Target, a DUF3887 domain-containing protein from Chryseobacterium: MKKLLLISCISLSVFGFGQKKYTKIDDSKINQARLEVGKSFIDEYIKKCRNKDYSEFKGFLIDKRIEAELYKKLPKTCEENGKMELLDFNSAYEYDNLKYDDPVDVYIYDFKLENLPELKYASVWVYEDKNVIGSIYFSKDKPIYKKKRKK

Starting minibinder, 92 residues: MKSYPLFIMFAPRAKNGDDPVLVTGASLDDGNNVTVELSQGSKELEITMSYEDFEAAFFGEEDEVEFDADTKDGRRRYRFDRNTNRLREISR

Predicted structure:
Amino acid sequence: MKKLLLISCISLSVFGFGQKKYTKIDDSKINQARLEVGKSFIDEYIKKCRNKDYSEFKGFLIDKRIEAELYKKLPKTCEENGKMELLDFNSAYEYDNLKYDDPVDVYIYDFKLENLPELKYASVWVYEDKNVIGSIYFSKDKPIYKKKRKK
Amino acid sequence: MKSYPLFIMFAPRAKNGDDPVLVTGASLDDGNNVTVELSQGSKELEITMSYEDFEAAFFGEEDEVEFDADTKDGRRRYRFDRNTNRLREISR
């Protein structure tokens, strides 16, 4: 009978490997103001592409390190990807690398892209501090779960 | 070959003031390869890698990811450290 306790102790030591950096945010705990900032940004992005309107994103805080590249790339992205359709909200995650990075929320939507139908998701990445827009991304899979490569 | 901009800006703000790698652009082509524009500090780099390697490197959960990529100067091997958000060329 006492040998079963030793087995339990061994099992606990294995949990020390592989830190999770993406944590799903339960729908009831999503910060609604931040979610709305993210959604408004991606809606405006799609509207700009539809209207070929490459003017300023008014009313948003955008990470200063990426802002110039965002505007530089906007016309080509809109012209080459074709019509964009934002579908239903899919899920929210927090990316938090506790020792190294400021936390950012990832809001993921189902998405349809005319010229590349294998892209099924659009995500907007919003920092928790001041709801700064950090990224927008179109992807085949949700950008928070990647399998290791096989040899 | 047609290219489809993914438009990605991945740049977590580092708590300790390090110069993290910024993904300032990415374009997917018809061959399932992604050309990625990167900056780290004052250095700029453009690499081409498979879509799967791109997502595993920049959107995965592994602490370290190694991958090969094509550059203007030939094929190179890199290690991405997700905890420090830094990219380093390594020996093949």
């Amino acid at each position: 009978m006492k040998k079963l306790l030793l087995i339990s102790c061994i099992s606990l030591s294995v949990f020390g490997f592989g830190q999770k950096k993406y944590t799903k945010i339960d729908d009831s705990k999503i910060n609604q103001a931040r979610l709305e900032v993210g959604k408004s940004f991606i809606d405006e992005y799609i509207k700009k592409c539809r209207n070929k309107d490459y003017s300023e994103f008014k009313g948003f805080l955008i990470d200063k390190r990426i802002e110039a590249e965002l505007y530089k790339k906007l016309p080509k992205t809109c012209e080459e990807n074709g019509k964009m359709e934002l579908l239903d909200f899919n899920s929210a995650y927090e990316y938090d690398n506790l020792k190294y990075d400021d936390p950012v929320d990832v809001y993921i939507y189902d998405f349809k892209l005319e010229n590349l139908p294998e892209l099924k998701y659009a995500s907007v990445w919003v920092y928790e501090d001041k709801n700064v827009i950090g990224s927008i991304y179109f992807s085949k899979d949700k950008p928070i779960y990647k399998k290791k490569r096989k040899k | 070959m047609k290219s489809y901009p993914l438009f990605i800006m991945f740049a977590p703000r580092a708590k300790n003031g390090d110069d993290p790698v910024l993904v300032t652009g990415a374009s997917l082509d018809d061959g399932n390869n992604v050309t990625v524009e990167l900056s780290q500090g004052s250095k700029e780099l453009e690499i081409t890698m498979s879509y799967e390697d791109f997502e595993a490197a920049f959107f995965g959960e592994e602490d370290e990811v190694e991958f090969d990529a094509d550059t203007k100067d030939g094929r190179r091997r890199y290690r991405f450290d997700r905890n420090t958000n830094r990219l380093r060329e390594i020996s093949r």

The binder's first strand initially paired with the target strand carrying S135 to F138, beside the helix bearing L70, K73 and T77. The following binder loop reached target Y100, D102 and Y127, while the binder's first helix and nearby F59 covered target W125, Y137 and P143. All structures and binding changes here were computed, with nothing measured. Mutations always refer to the binder.

## Mutant 1

F7Y, Y51H and E62S came first. F7 had rested against target L70, K73 and I136, Y51 had hydrogen-bonded to the backbone of target K140, and E62 had grazed target K148. With these introduced, predicted affinity fell sharply. No reliable pose emerged, so contacts could not explain the loss, and the start remained the working design.

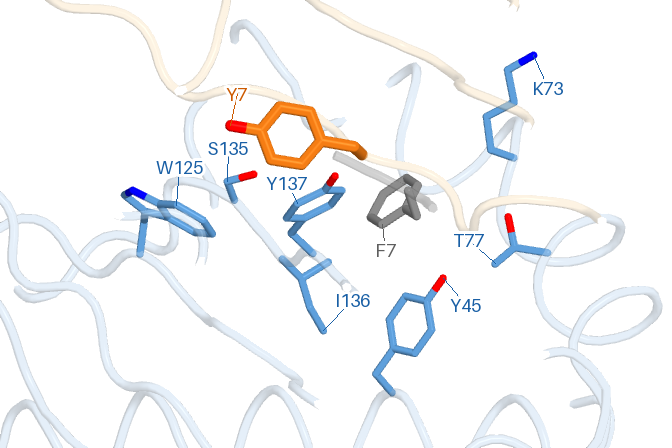
F7Y near target K73, T77 and I136, with the old side chain gray, the new one orange and target residues blue. The close-ups each come from a single predicted structure, whose polar contacts are dashed; some don't hold up in repeat predictions, and the text doesn't count them.

## Mutant 2

L22I, L28V and E52S changed residues that touched target R65, L116 and R149, respectively. The prediction was a far less potent binder than the working design. I22 kept its contact, but V28 hardly reached L116 and S52 lost the salt bridge to R149. Binder E55 also lost its bonds to target Y137 and K146, so several losses may have added up.

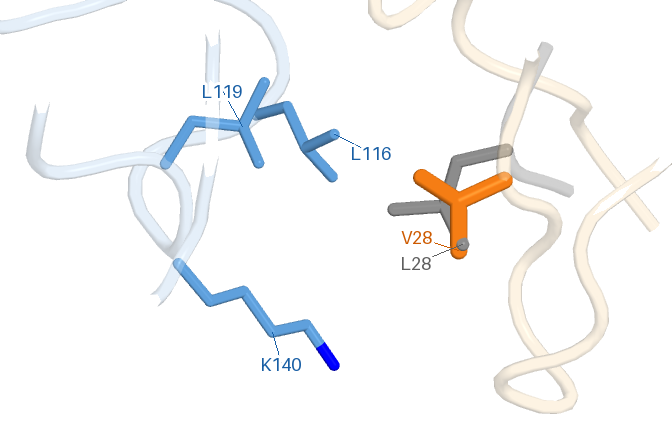
L28V beside target L116, L119 and K140.

## Mutant 3

This one combined K2R, F58D and F59L. K2 had brushed target E80, F58 had no stable target contact, and F59 had sat against target W125, Y137, P143 and K146. From what the model said, the set likely diminished binding greatly. There was no dependable pose to inspect, though a charge replacing hydrophobic F58 could have disturbed the binder's own fold.

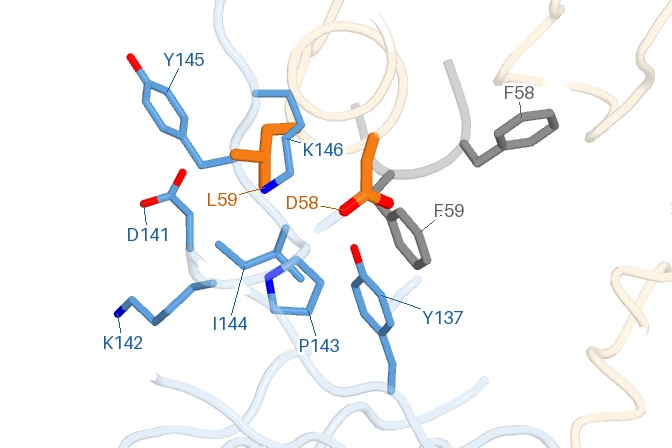
F59L and F58D laid onto the earlier pose, near target Y137, P143 and K146.

## Mutant 4

Next came K15W, F59M and E61D. K15 had engaged target L98, Y100 and D101, F59 the patch around target W125, and E61 target Y22. According to the structural model, binding was essentially unaffected, and the working design stayed. W15 made only glancing contacts, and D61 met target K21. M59 still covered target W125, Y137 and P143 and added a backbone hydrogen bond to Y145, suggesting that flexible methionine could stand in for the ring.

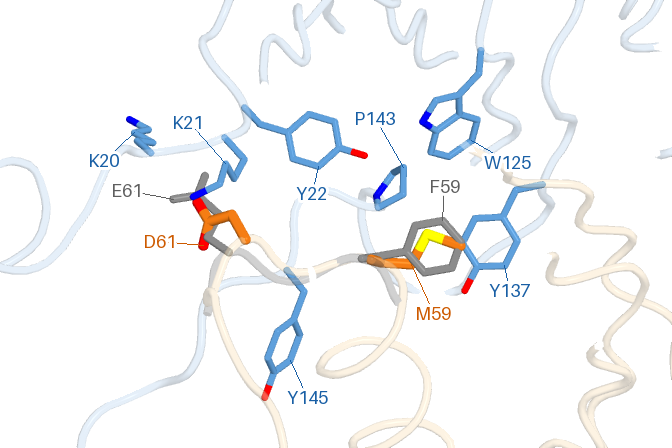
F59M and E61D with target K21, Y22, W125, Y137 and P143.

## Mutant 5

Among L6I, V21L and N85F, only the first changed an interface residue: L6 had touched target L119 and Y137 and paired backbones with F138. The modeled complex suggested tighter binding, and this became the working design, carrying all three mutations.

I6 kept the pairing, L21 stayed off the target, and F85 skimmed target Y95 and Y100. Binder Y4 gained target E80 and N81, and binder I8 gained target I136. Isoleucine favors strands and may have seated this one better, though its effect was not isolated.

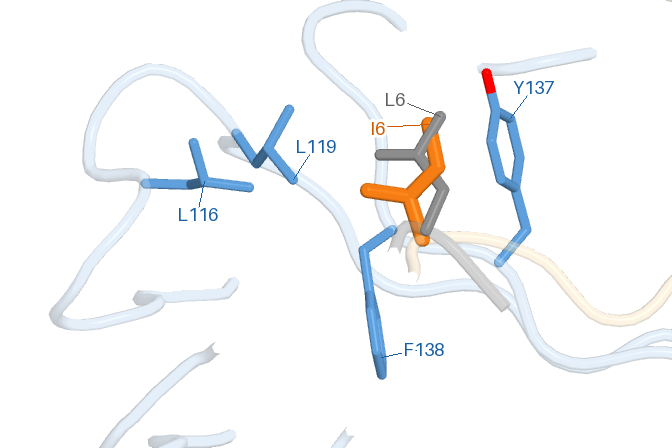
L6I among target L116, L119, Y137 and F138.

## Mutant 6

Here the mutations were R13F, E52K and E66S. R13 had formed salt bridges with target D102 and D129, E52 by now only grazed target K140, and E66 had no lasting contact. With these in place, computed affinity fell. F13 lay against target Y95, D101, V104 and W125, while K52 and S66 stayed clear. The ring's new packing probably did not repay the lost charge pairs.

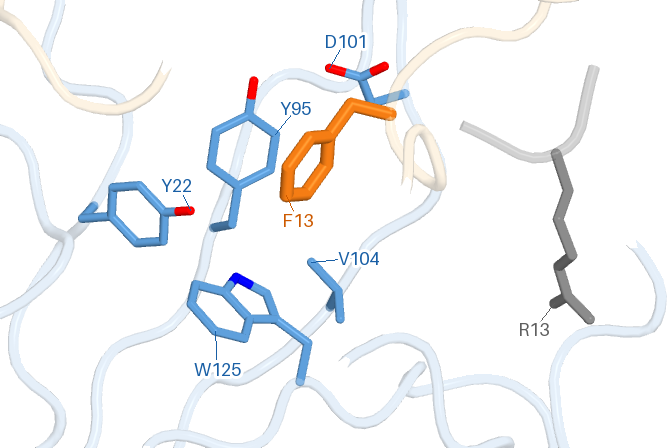
R13F near target Y95, D101, V104 and W125, with the old binder laid onto the new pose.

## Mutant 7

Y4V, L28M and F59H followed. Y4 had touched target E80, N81, N115 and L116, L28 also L116, and F59 target W125, Y137 and P143. The mutant was predicted to bind about as potently as the working design and was not kept. V4 retained N115 and L116, and M28 added target K140. H59 held the same patch and bonded to the backbone of target Y145. Largely preserved coverage may explain the tie.

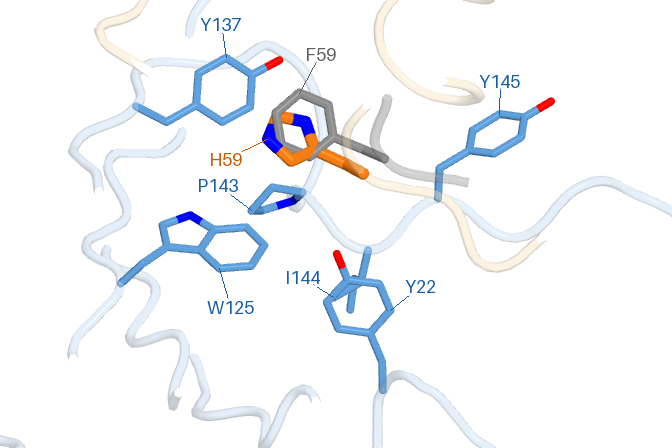
F59H against target W125, Y137, P143 and Y145.

## Mutant 8

This set was E52K, E55Q and N83A. E52 had brushed target K140, E55 had bonded to target Y137 and K146 while sitting near acidic D141, and N83 had hydrogen-bonded to target K21 and N97. Going by the model, the set likely had no real effect, and it was not carried forward. Q55 met target Y145, K52 grazed it, and A83 touched target K99. Relief of the repulsion from D141 may have offset the lost bonds.

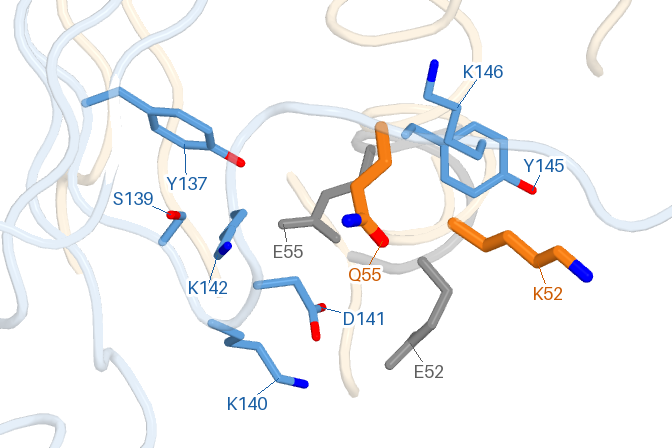
E55Q and E52K near target Y137, D141, Y145 and K146.

## Mutant 9

Y4K, F59W and F85Y swapped three aromatics. Y4 had spanned target E80, N81, N115 and L116, F59 had covered the target's W125 patch, and F85 had skimmed target Y95 and Y100. In the structural model, binding decreased greatly. K4 kept only N115 and L116, W59 added target K146, and Y85 grazed Y95. Binder P12 and A14 lost target Y100. Tryptophan's bulk or lysine's charge could have unsettled the fit.

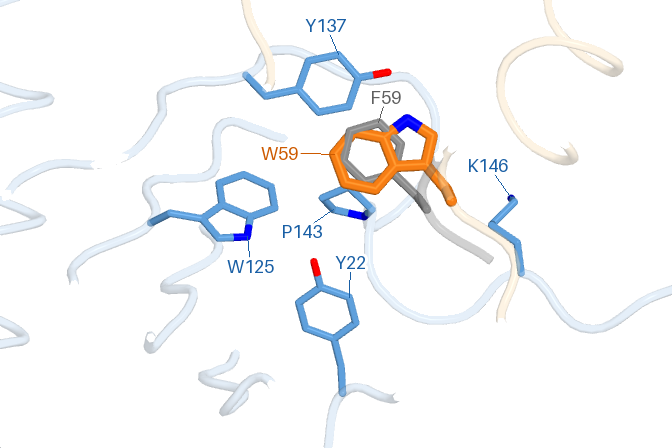
F59W with target Y22, W125, Y137, P143 and K146.

## Mutant 10

Y4N, F7Y and I8V all lay in the first strand, where Y4 bridged target N81 and L116. In this working design F7 lay on target Y137, while I8 touched target L70, K73 and I136 and made backbone hydrogen bonds to S135 and I136. The modeled complex pointed to looser binding. All three replacements made only faint contacts, and binder I6 lost its pairing with target F138. The smaller side chains at 4 and 8 may have left the strand poorly anchored.

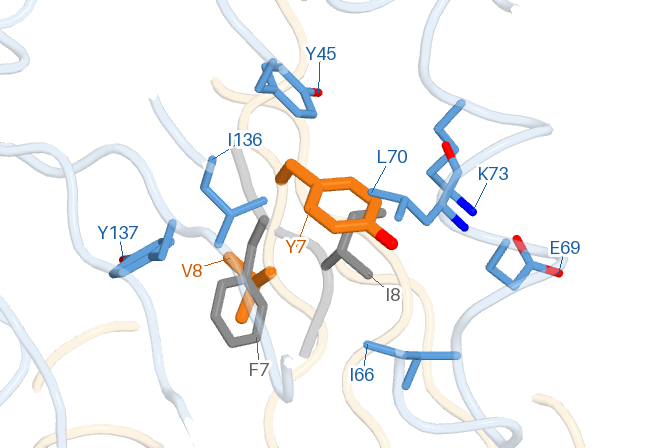
I8V and F7Y beside target L70, K73, I136 and Y137.

## Mutant 11

L28R, E37D and R82Y were tried together. L28 had leaned on target L116, E37 had paired with target K73, and R82 had contacted target K21 and N97. With these introduced, predicted affinity dropped steeply. R28 gained a salt bridge to target E118, D37 kept the one to K73, and Y82 still touched K21. Those contacts did not explain the drop, but binder I8 lost target I136, and binder P12 and A14 lost target Y100, hinting at a wider disturbance.

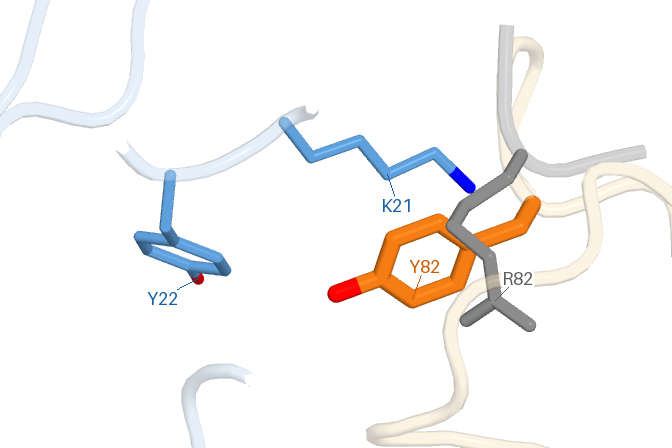
R82Y next to target K21 and Y22.

## Mutant 12

This mutant carried L28Y, Y51H and F54M. L28 had touched target L116, Y51 had hydrogen-bonded to target Y137 and K140, and F54 had rested on Y137. It was expected to bind less potently than the working design. Y28 hydrogen-bonded to Y137, but H51 lost both hydrogen bonds and M54 scarcely reached Y137. Binder Y4 also lost target E80, N81 and N115. Histidine was perhaps too short to replace tyrosine, consistent with mutant 1, although neither isolated it.

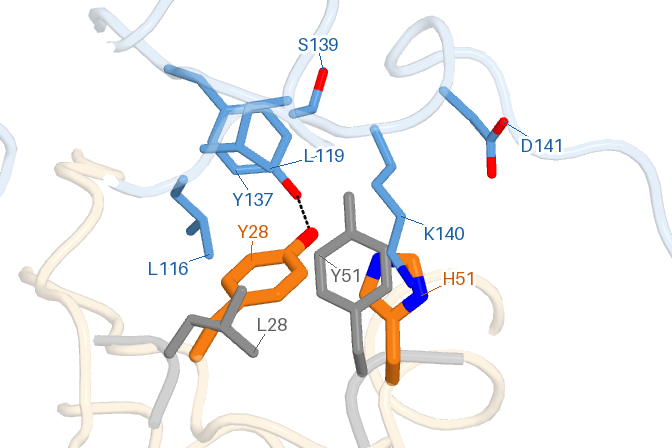
L28Y and Y51H near target L116, Y137 and K140.

## Mutant 13

M9Q, A11D and R13H altered the loop after the first strand. M9 had brushed target I66, G134 and S135, the A11 backbone had bonded to target R65 and Y127, and R13 had paired with target D102 and D129. The model said binding was likely much diminished. Q9 stayed marginal, D11 lost contact, and H13 moved to target Y100. The pose shifted and the pairing with target F138 broke, suggesting that this loop helped position the strand.

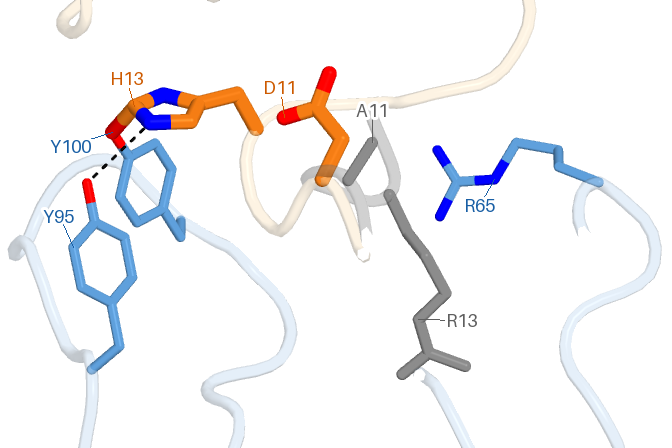
R13H and A11D near target R65, Y95 and Y100, with the old binder laid onto the new pose.

## Mutant 14

Next were S3I, F59R and T84Q. S3 had grazed target K76 and E80, F59 had covered the target's W125 patch, and the T84 backbone had bonded to target Y100. According to the structural model, binding decreased sharply. In a shifted pose, I3 touched target L116, which binder Y4 lost along with N81 and N115. Q84 lay against Y100. R59 stayed on the largely nonpolar patch, where its charge may have been costly to bury.

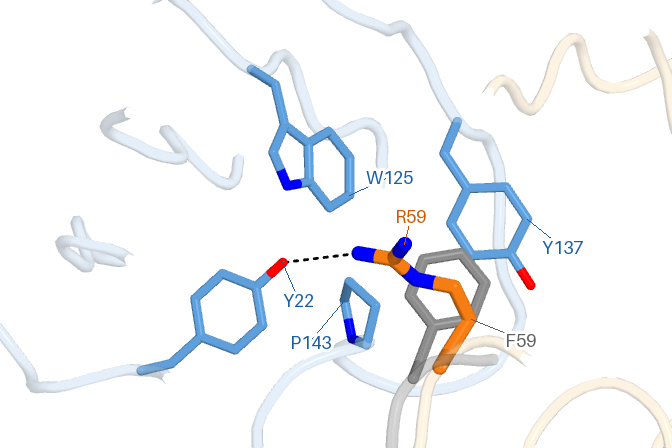
F59R against target Y22, W125, Y137 and P143.

## Mutant 15

P5F, A14L and E44R came together. P5 had touched target K76 and T77, with a backbone hydrogen bond to N81, A14 had met target Y100, and E44 had no persistent contact. The modeled complex suggested tightened binding, and all three entered the working design.

F5 lay against target K73 and T77 and kept the N81 bond, L14 stayed on Y100, and R44 remained off the interface. Binder Y4 gained target L113 and a hydrogen bond to the N115 backbone. Larger nonpolar side chains plausibly covered the helix and Y100 better, but no single mutation could be credited.

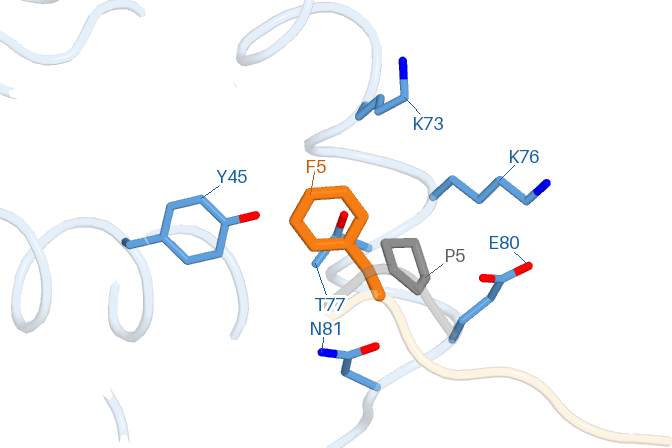
P5F beside target K73, K76, T77 and N81.

## Mutant 16

This combination was A11F, L14Q and E37L. A11 had bonded through its backbone to target R65 and Y127, L14 had rested on target Y100, and E37 had paired with target K73. With these introduced, computed affinity fell heavily. F11 reached target I66 but lost the R65 bond, Q14 left the target, and L37 gave up the salt bridge. Binder I8 also lost target E69 and L70, possibly because the bulk at 11 pushed the strand away.

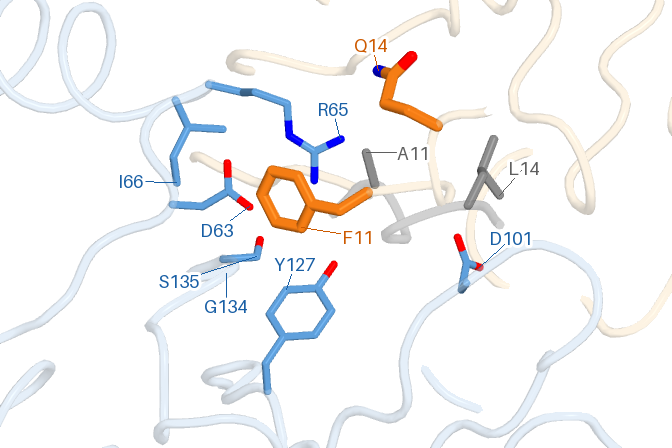
A11F and L14Q near target R65, I66, D101 and Y127.

## What the predictions favor

The best design was mutant 15, predicted to bind far better than the start, with P5F, L6I, A14L, V21L, E44R and N85F.

Final sequence: MKSYFIFIMFAPRLKNGDDPLLVTGASLDDGNNVTVELSQGSKRLEITMSYEDFEAAFFGEEDEVEFDADTKDGRRRYRFDRNTFRLREISR

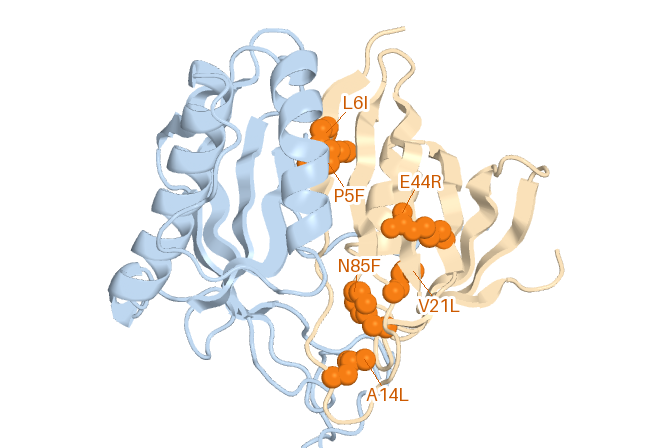
The final complex, with the target pale blue, the binder pale orange and side chains that differ from the start as orange spheres.

The predictions favored a binder strand paired with target I136 and F138, carrying aromatics at 4, 5 and 7 and isoleucines at 6 and 8. In the following loop they favored small A11 near target R65 and Y127, positive R13 facing target D102, and nonpolar L14 on target Y100. Binder Y51, F54 and F59 covered the surface around target Y137, with methionine or histidine apparently tolerated at 59, and binder E37 paired with target K73.

Since mutations always came in groups, the things to avoid are inferences: shrinking I8, adding a hydroxyl to F7, putting charge or bulk at 11 or 59, removing the charge at 13, shortening Y51, or placing an acid at 58. Above all, the predictions favored keeping the first strand and its loop seated, since new contacts elsewhere did not appear to repay disturbing them.